# Antibody substitutions at a loop and helix of quinol monooxygenase YgiN

A polar protein surface poses a chemical problem: its groups are already well served by water, which a binder must displace and compensate for. The site examined here, on quinol monooxygenase YgiN from Fodinibius, combined a polar loop with a helix bearing acidic side chains. The binder was an antibody Fv.

Target sequence: MKNSDLVIMTTAEAKPGKQKTVQQALRDVAKAARSQSGCIEYNVFRSAENPAVTVNFERWGSKEERDTFLASEDVKKFASAVSDGFVESPQPVSYEILEEA

Starting design: VH: QVQLVQSGAEVKKPGASVKVSCKASGYTDKYPQDNWVRQAPGQGLEWMGWIKPYNGNTNYAQKVQGRVTMTADTSTSTAYMDLRSLRSDDTAVYYCARRIRTEEEGVIYVWGQGTTVTVSS VL: DIVMTQTPLSLSVTPGQPASISCKSSQSLTVSDGPPRLYWYLQKPGQPPQLLIYKGSERFSGVPDRFSGSGSGTDFTLKISRVEAEDVGIYYCMQDMHGKLTFGQGTKVEIK

The two are predicted to dock like this:
Amino acid sequence: MKNSDLVIMTTAEAKPGKQKTVQQALRDVAKAARSQSGCIEYNVFRSAENPAVTVNFERWGSKEERDTFLASEDVKKFASAVSDGFVESPQPVSYEILEEA
Amino acid sequence: QVQLVQSGAEVKKPGASVKVSCKASGYTDKYPQDNWVRQAPGQGLEWMGWIKPYNGNTNYAQKVQGRVTMTADTSTSTAYMDLRSLRSDDTAVYYCARRIRTEEEGVIYVWGQGTTVTVSS
Amino acid sequence: DIVMTQTPLSLSVTPGQPASISCKSSQSLTVSDGPPRLYWYLQKPGQPPQLLIYKGSERFSGVPDRFSGSGSGTDFTLKISRVEAEDVGIYYCMQDMHGKLTFGQGTKVEIK
Repeated sequence: MKNSDLVIMTTAEAKPGKQKTVQQALRDVAKAARSQSGCIEYNVFRSAENPAVTVNFERWGSKEERDTFLASEDVKKFASAVSDGFVESPQPVSYEILEEA
Repeated sequence: QVQLVQSGAEVKKPGASVKVSCKASGYTDKYPQDNWVRQAPGQGLEWMGWIKPYNGNTNYAQKVQGRVTMTADTSTSTAYMDLRSLRSDDTAVYYCARRIRTEEEGVIYVWGQGTTVTVSS
Repeated sequence: DIVMTQTPLSLSVTPGQPASISCKSSQSLTVSDGPPRLYWYLQKPGQPPQLLIYKGSERFSGVPDRFSGSGSGTDFTLKISRVEAEDVGIYYCMQDMHGKLTFGQGTKVEIK
């Protein structure tokens, strides 16, 4: 078992009028994440019921590799692009793998 | 233990293409990353890019961007590096290096034996 | 890109004497309190690089204890306490911080 894998899910809600900007920024940062050696998966989902709501699914080989990405220029660019675009500050939540194929 | 075996030496003319293969056997990380690194005669090591075989994602060095395509065939555990529009300064030994995660070391790289590519008129 | 600078580029060593190789990176290779993303390789003539040190200071399995790595941040050192004939070759430092591998220029170690 890969005990060092880091699984993060982050739910976010865009402010009215900010959906397009936020969703484009999320696409951009996901692409940047996938260019990192330590990024195993990075996917962005939009709620079918409320299109202002998104969920990011991240899987990294280690916390250190994700921390390296979070300190990168691409993440700073993301933060600037979404400036004050969320209803409230999104909070990443760590998960353990219960079952996978 | 992971072992990487590469295809044999190649001699090419300028303007041609070369495709080097790298077959992995033994221990398999579920999420490996196959790097390609070359070394011109008497020179240092130069990273060319990588591919993640499990999802096809690639990252290419800027110097070879547009001329290189890296692919993988998971059914044969083989990675490929295709370099097009060859020039004489592409003459080098080409290595594959698999990034793997182990419980003891964390991240290490296993290297193939190298493939000599000579580009001459 | 992170630039890796090795010094010296060449060493001529009397057998049994120590050797020391410096590697400096253009950016820190440590994030928070994790180990540095720094590797040392030896490339013997006609062979692929072989791993000596990972995480800046950890000896890979089977590497003799006369090899030691130290350093942090941007400054790293490989030491060979007693150089032997089998240690001849080119030594490279390598980093893998941001999804690209970069190498020092190499340090050629010879016996005089």

All structures and binding outcomes below were predicted by computation, and none was measured. Heavy- and light-chain residues carry the prefixes H: and L:, and target residues have none. Numbering is sequential along each chain and follows no antibody scheme. Each step was made on the best design so far and compared with it.

## The S37 loop and its flanks

Step 1 combined H:K52S and H:R99H. H:K52 had hydrogen-bonded to the backbone of R34, Q36 and C39, H:R99 had formed a salt bridge with E65, and both had rested against S37. The predicted binding verdict was strongly unfavorable. No reliable bound structure emerged. Removing long, cationic side chains probably cost polar contacts, but their individual contributions could not be separated.

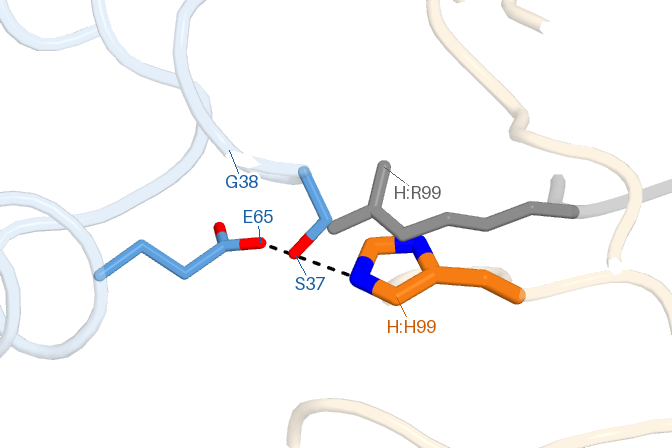
H:R99H near S37, G38 and E65, with the old side chain in gray, the new one in orange and target residues in blue. In every panel, a dashed line is a polar contact in that particular model; the discussion ignores those that don't recur across predictions.

Step 2 introduced H:N55W, replacing an asparagine that had only grazed I40. The takeaway was that modelled binding deteriorated sharply. The complex could not be positioned with confidence, so contacts offered no explanation, although the indole may have been too bulky.

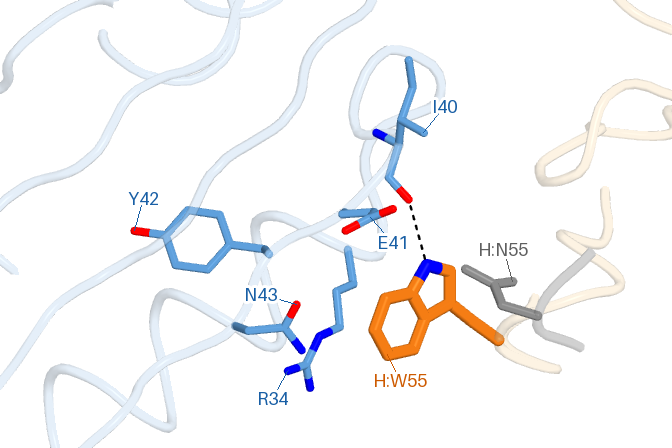
H:N55W with target residues R34, I40, E41, Y42 and N43.

Step 3 made H:Q33V, where glutamine had lain against S37 and hydrogen-bonded to it. This rendered the binder more potent in the prediction and was carried forward. Valine touched S37 without the hydrogen bond, and H:W50 also came against S37. H:R101 moved its salt bridge from D5 to E65, while L:R37 lost its own to E65. A compact side chain may have let the loop seat more closely.

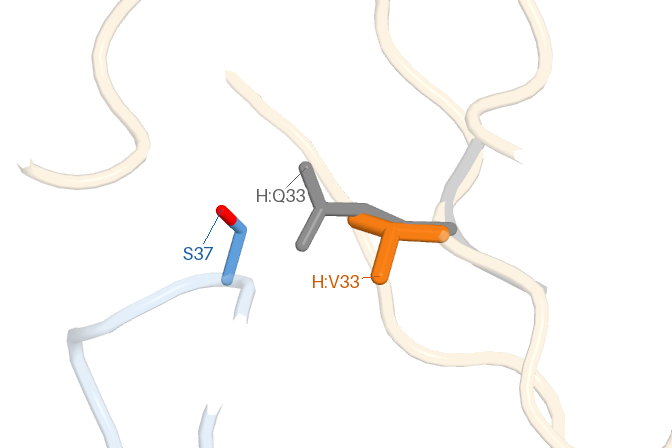
H:Q33V beside target residue S37.

Step 4 tested L:H98G, removing a histidine that had leaned on T68. The substitution seemed to enhance predicted affinity and was kept. The glycine backbone hydrogen-bonded to both the backbone and the side chain of S37. Glycine's small size and conformational freedom probably allowed this approach.

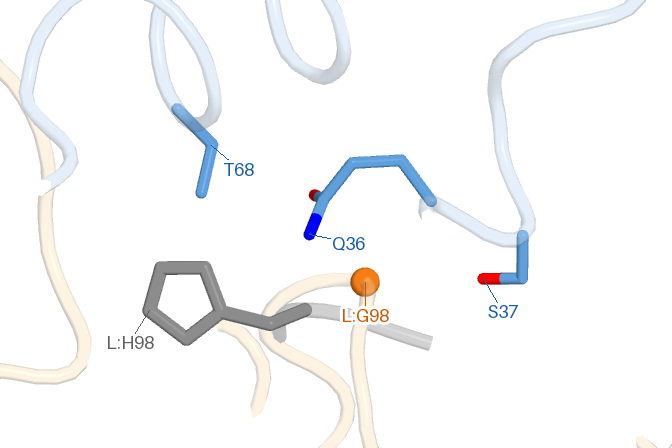
L:H98G with target residues Q36, S37 and T68.

Step 5 paired H:R101H with L:G98R. H:R101 had contacted G61, hydrogen-bonded to its backbone and formed a salt bridge with E65, while L:G98 had bonded to S37. For this pair, the computed verdict was strongly unfavorable. Histidine stayed against G61 but offered E65 only a hydrogen bond. L:R98 met S72 instead of S37, and L:R37 lost a hydrogen bond to T68. Losing either the salt bridge or the S37 bonds could have been responsible.

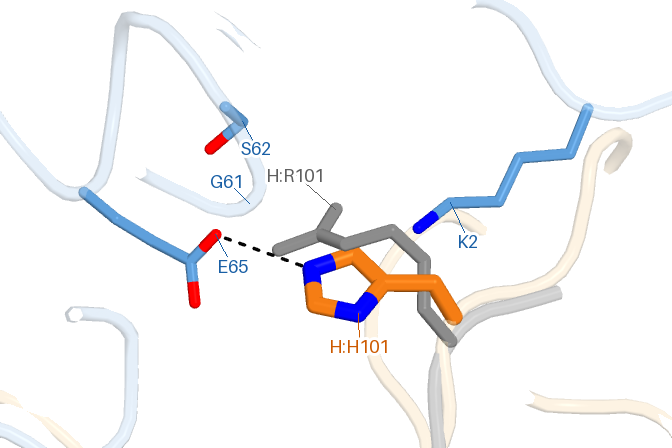
H:R101H among target residues K2, G61, S62 and E65.

Step 6 combined H:K30S and H:W50R. The lysine had formed a salt bridge with E100, and the tryptophan had covered S35, Q36 and S37. The upshot was that predicted binding deteriorated. Serine made no lasting contact, arginine hydrogen-bonded to the S35 backbone, and H:R101 gained a salt bridge with D5. Hydrogen bonds from H:N59 to S35, H:R99 to S37 and H:R101 to G61 disappeared. Loss of the broad aromatic surface was a plausible cause, though it was not isolated.

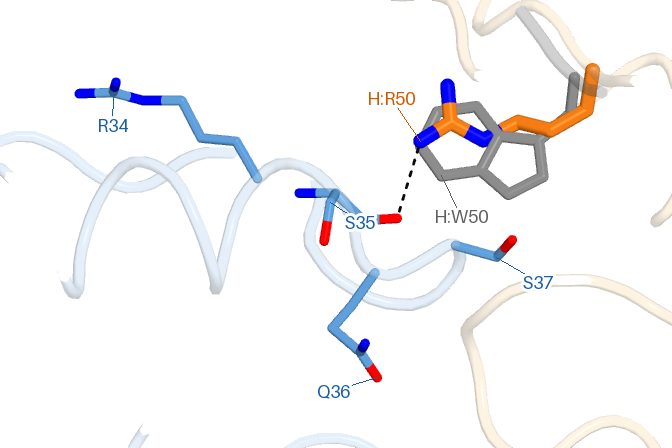
H:W50R beside target residues R34 through S37.

Step 7 made L:G98N, replacing the glycine whose backbone had held S37. This left the binder less potent in the model. Asparagine only brushed S35, Q36 and S37, and H:R99 also lost its hydrogen bond to S37. Even a modest side chain apparently hindered the close backbone approach.

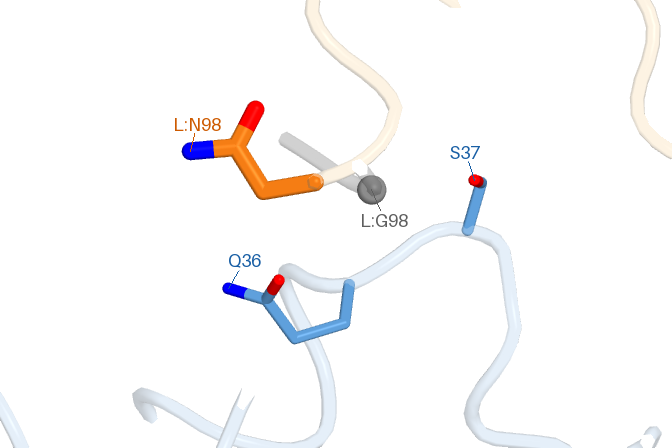
L:G98N beside target residues Q36 and S37.

Step 8 joined L:G98K, at the same S37-bonded glycine, with L:G99V, at a glycine that had skimmed S35 and Q36. Together they seemed to diminish predicted affinity greatly. Lysine found no stable partner, while valine rested on S35. H:W50 lost contact with Q36, and the bonds from H:N59 to S35 and H:R99 to S37 were lost. The result fitted a preference for L:G98, although valine may have contributed.

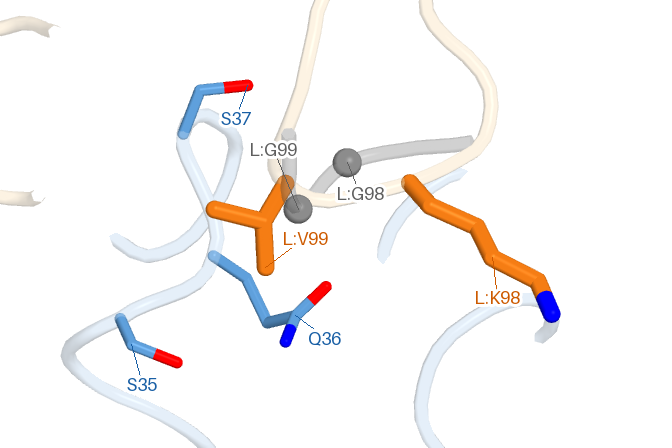
L:G98K and L:G99V with target residues S35, Q36 and S37.

## The helix around D67 and T68

Step 9 introduced L:G34H and L:L101V, at positions that had made no persistent contact with the target. The predicted verdict was favorable, and both were carried forward. Histidine lay against E64 and D67 and hydrogen-bonded to D67, whereas valine remained out of steady contact. H:E103 reached K2, while hydrogen bonds from H:R101 to G61 and L:R37 to T68 were lost. The added helix contact was the likelier explanation, but an indirect effect of valine could not be excluded.

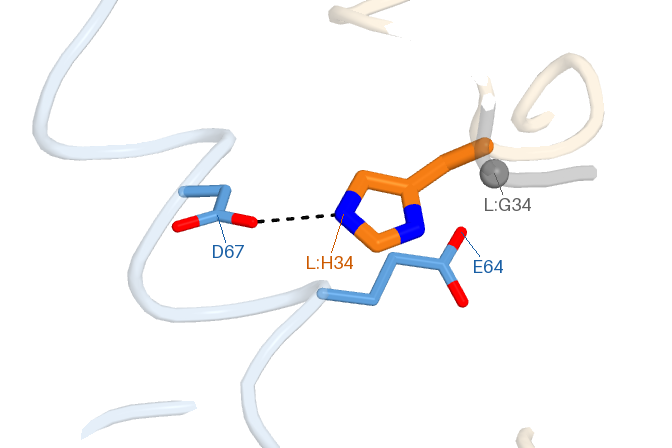
L:G34H with target residues E64 and D67.

Step 10 combined L:M97S and L:G99S. Methionine had pressed against T68, and glycine had lightly touched S35 and Q36. On balance, computed binding held steady, and the pair was not adopted. Both serines made only glancing contacts. H:W50 exchanged its packing against S37 for a hydrogen bond, L:R37 bonded to T68, and H:R101 settled against E65. These gains may have offset the lost bonds from H:N59 to S35 and H:R99 to S37.

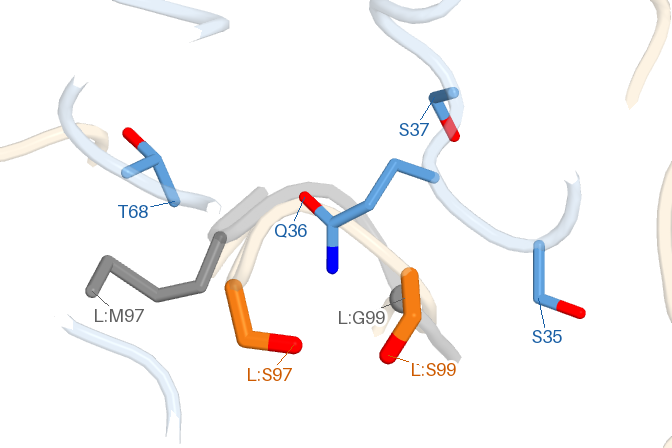
L:G99S and L:M97S with target residues S35, Q36, S37 and T68.

## The heavy-chain contacts with S37

Step 11 tested H:V33H, where valine had sat against S37. The substitution rendered the binder far less potent in the prediction. Histidine still touched S37, and only the contact between H:E103 and K2 was lost. The contacts hardly explained so large an effect, though the ring may have crowded the loop.

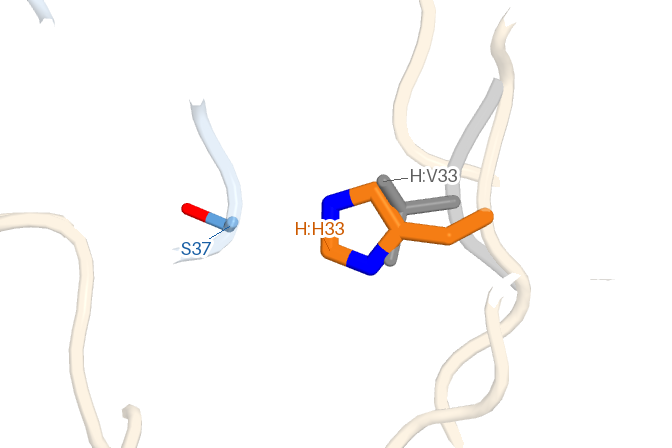
H:V33H beside target residue S37.

Step 12 made H:V33L at the same S37 contact. It seemed to diminish modelled affinity. Leucine also met S37, with no contact changes to explain the result. Since glutamine, histidine and leucine all fared worse than valine, a compact shape probably mattered more than hydrophobicity alone.

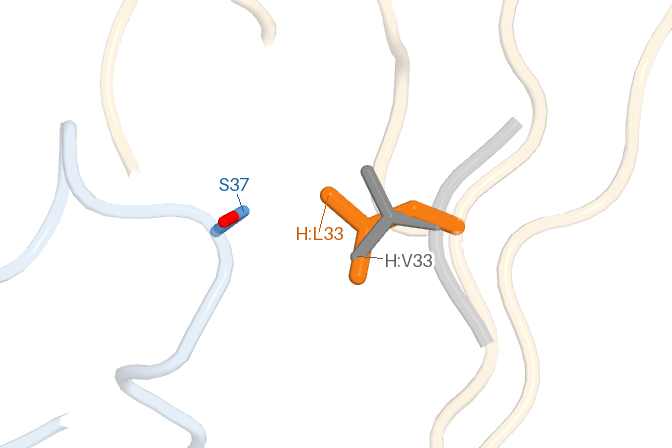
H:V33L beside target residue S37.

Step 13 paired H:K52Y with L:V31S. Lysine had touched S37 and bonded to the backbone of R34, Q36 and C39, while valine had lain across D67, T68 and A71. Here the predicted verdict was strongly unfavorable. Tyrosine contacted S37, C39 and I40 without those backbone bonds, and serine hydrogen-bonded to T68. H:Y54 gained a bond to E41 and H:R101 to the S37 backbone, but H:Y31 no longer packed against R59, nor H:E103 against K2. The new contacts apparently could not replace the lysine's bonds, the valine's packing, or both.

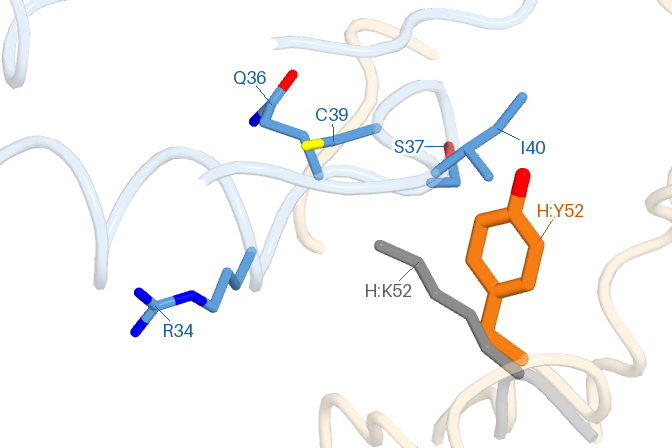
H:K52Y among target residues R34, Q36, S37, C39 and I40.

## The regions around S35 and E100

Step 14 introduced L:G99R at the glycine that had grazed S35 and Q36. The takeaway was that predicted binding held steady, so glycine stayed. Arginine formed a salt bridge with D74, while H:N59 lost its bond to S35 and H:E103 its contact with K2. The gain and losses may have cancelled.

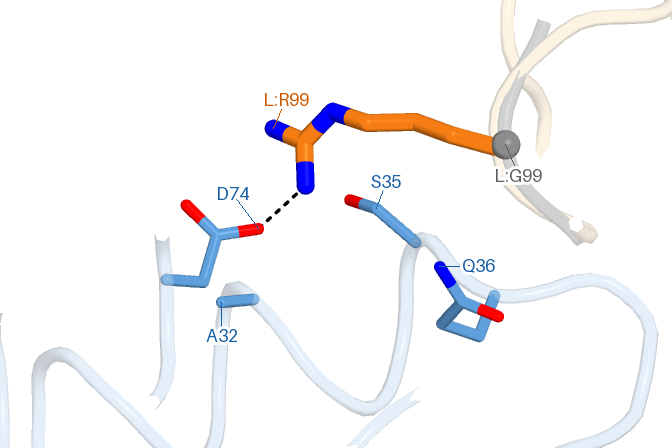
L:G99R with target residues A32, S35, Q36 and D74.

Step 15 tried L:G99N at that same lightly engaged glycine. It made the binder neither more nor less potent in the model and was not kept. Asparagine hydrogen-bonded to the S35 backbone, perhaps merely replacing a bond to water.

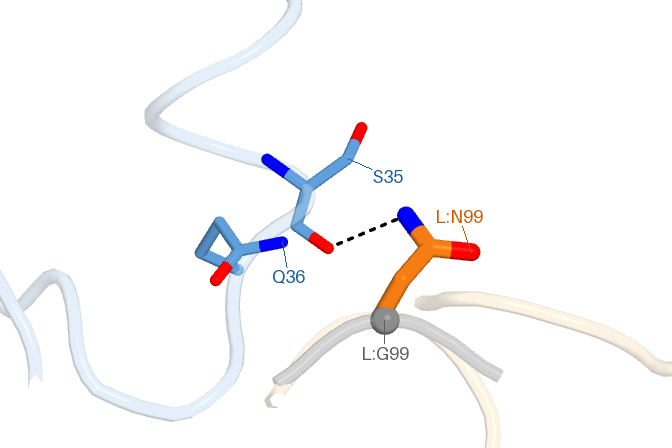
L:G99N beside target residues S35 and Q36.

Step 16 tested L:G99S alone, again at the faint contact with S35 and Q36. It seemed to leave predicted affinity intact, and glycine was retained. Serine touched those residues just as lightly, suggesting a tolerant position.

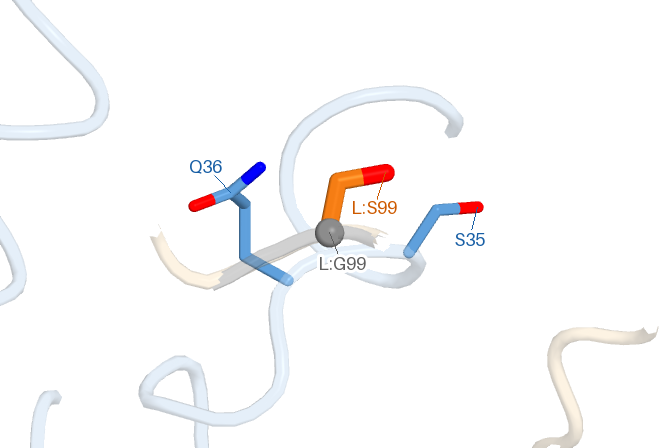
L:G99S beside target residues S35 and Q36.

Step 17 made H:Y31F. Tyrosine had rested on I40 and R59 and hydrogen-bonded to R59 and E100. The computed verdict was neutral, and tyrosine stayed. Phenylalanine preserved the packing without the hydrogen bonds, implying that the hydroxyl added little.

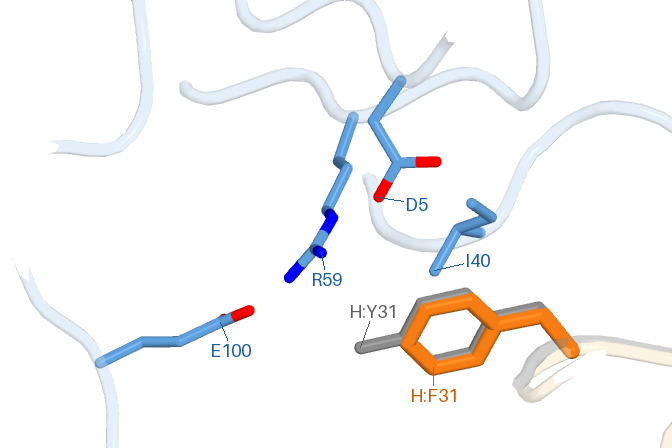
H:Y31F among target residues D5, I40, R59 and E100.

Step 18 combined H:K30Q and H:G106H. Lysine had paired with E100, while glycine had no stable target contact. Overall, predicted binding held steady, and neither was adopted. Glutamine brushed M1 and K2, and histidine found no regular partner. H:R99 lost its hydrogen bond to S37, and H:E103 left K2. The E100 salt bridge thus appeared dispensable, which pointed tentatively to H:W50R in step 6.

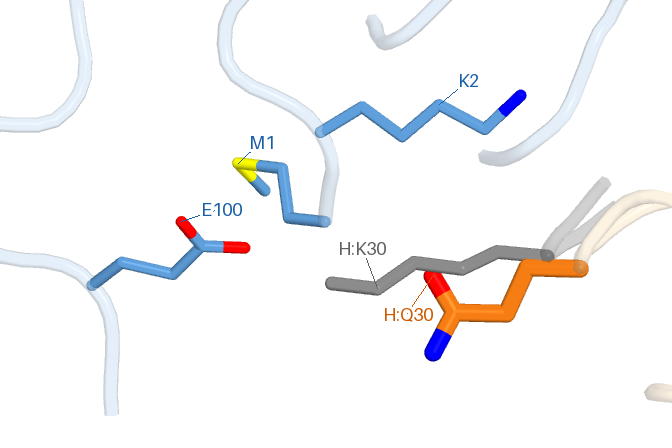
H:K30Q with target residues M1, K2 and E100.

## The whole interface

The best design overall came from step 9 and carried H:Q33V, L:G34H, L:H98G and L:L101V. It was predicted to bind far better than the start, with a confidently modelled interface.

Final design: VH: QVQLVQSGAEVKKPGASVKVSCKASGYTDKYPVDNWVRQAPGQGLEWMGWIKPYNGNTNYAQKVQGRVTMTADTSTSTAYMDLRSLRSDDTAVYYCARRIRTEEEGVIYVWGQGTTVTVSS VL: DIVMTQTPLSLSVTPGQPASISCKSSQSLTVSDHPPRLYWYLQKPGQPPQLLIYKGSERFSGVPDRFSGSGSGTDFTLKISRVEAEDVGIYYCMQDMGGKVTFGQGTKVEIK

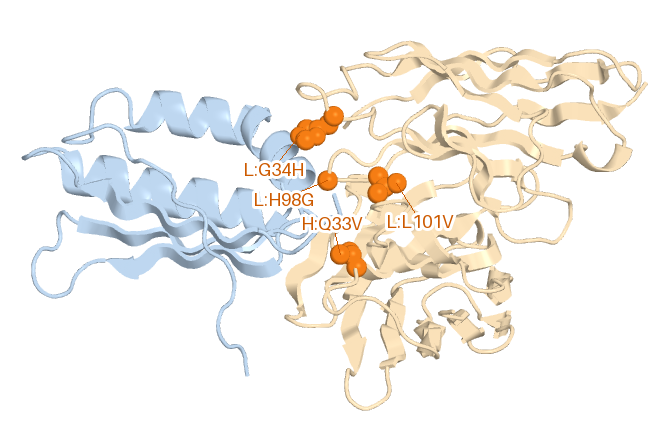
The final complex, with the target in pale blue, the binder in pale orange and side chains that differ from the start as orange spheres.

The predictions favored a close fit around the target's S37 loop. Single substitutions gave the clearest support to compact H:V33 and to L:G98, whose backbone bonded to S37. Around them, H:K52 and H:N59 bonded to the target backbone, aromatic H:W50 covered the loop, and cationic H:R99 and H:R101 paired with E65. On the helix, the favored design placed nonpolar L:V31 against D67, T68 and A71, with L:H34 bonding to D67. These surrounding roles were less certain, resting on modelled contacts and, where tested, paired substitutions.

The predictions tolerated arginine, asparagine or serine in place of L:G99, and phenylalanine in place of H:Y31, so an extra polar contact was no guarantee of improvement. They disfavored enlarging H:V33, adding a side chain to L:G98 and replacing H:N55 with tryptophan, as well as every pair that removed H:W50, H:K52, H:R99 or H:R101.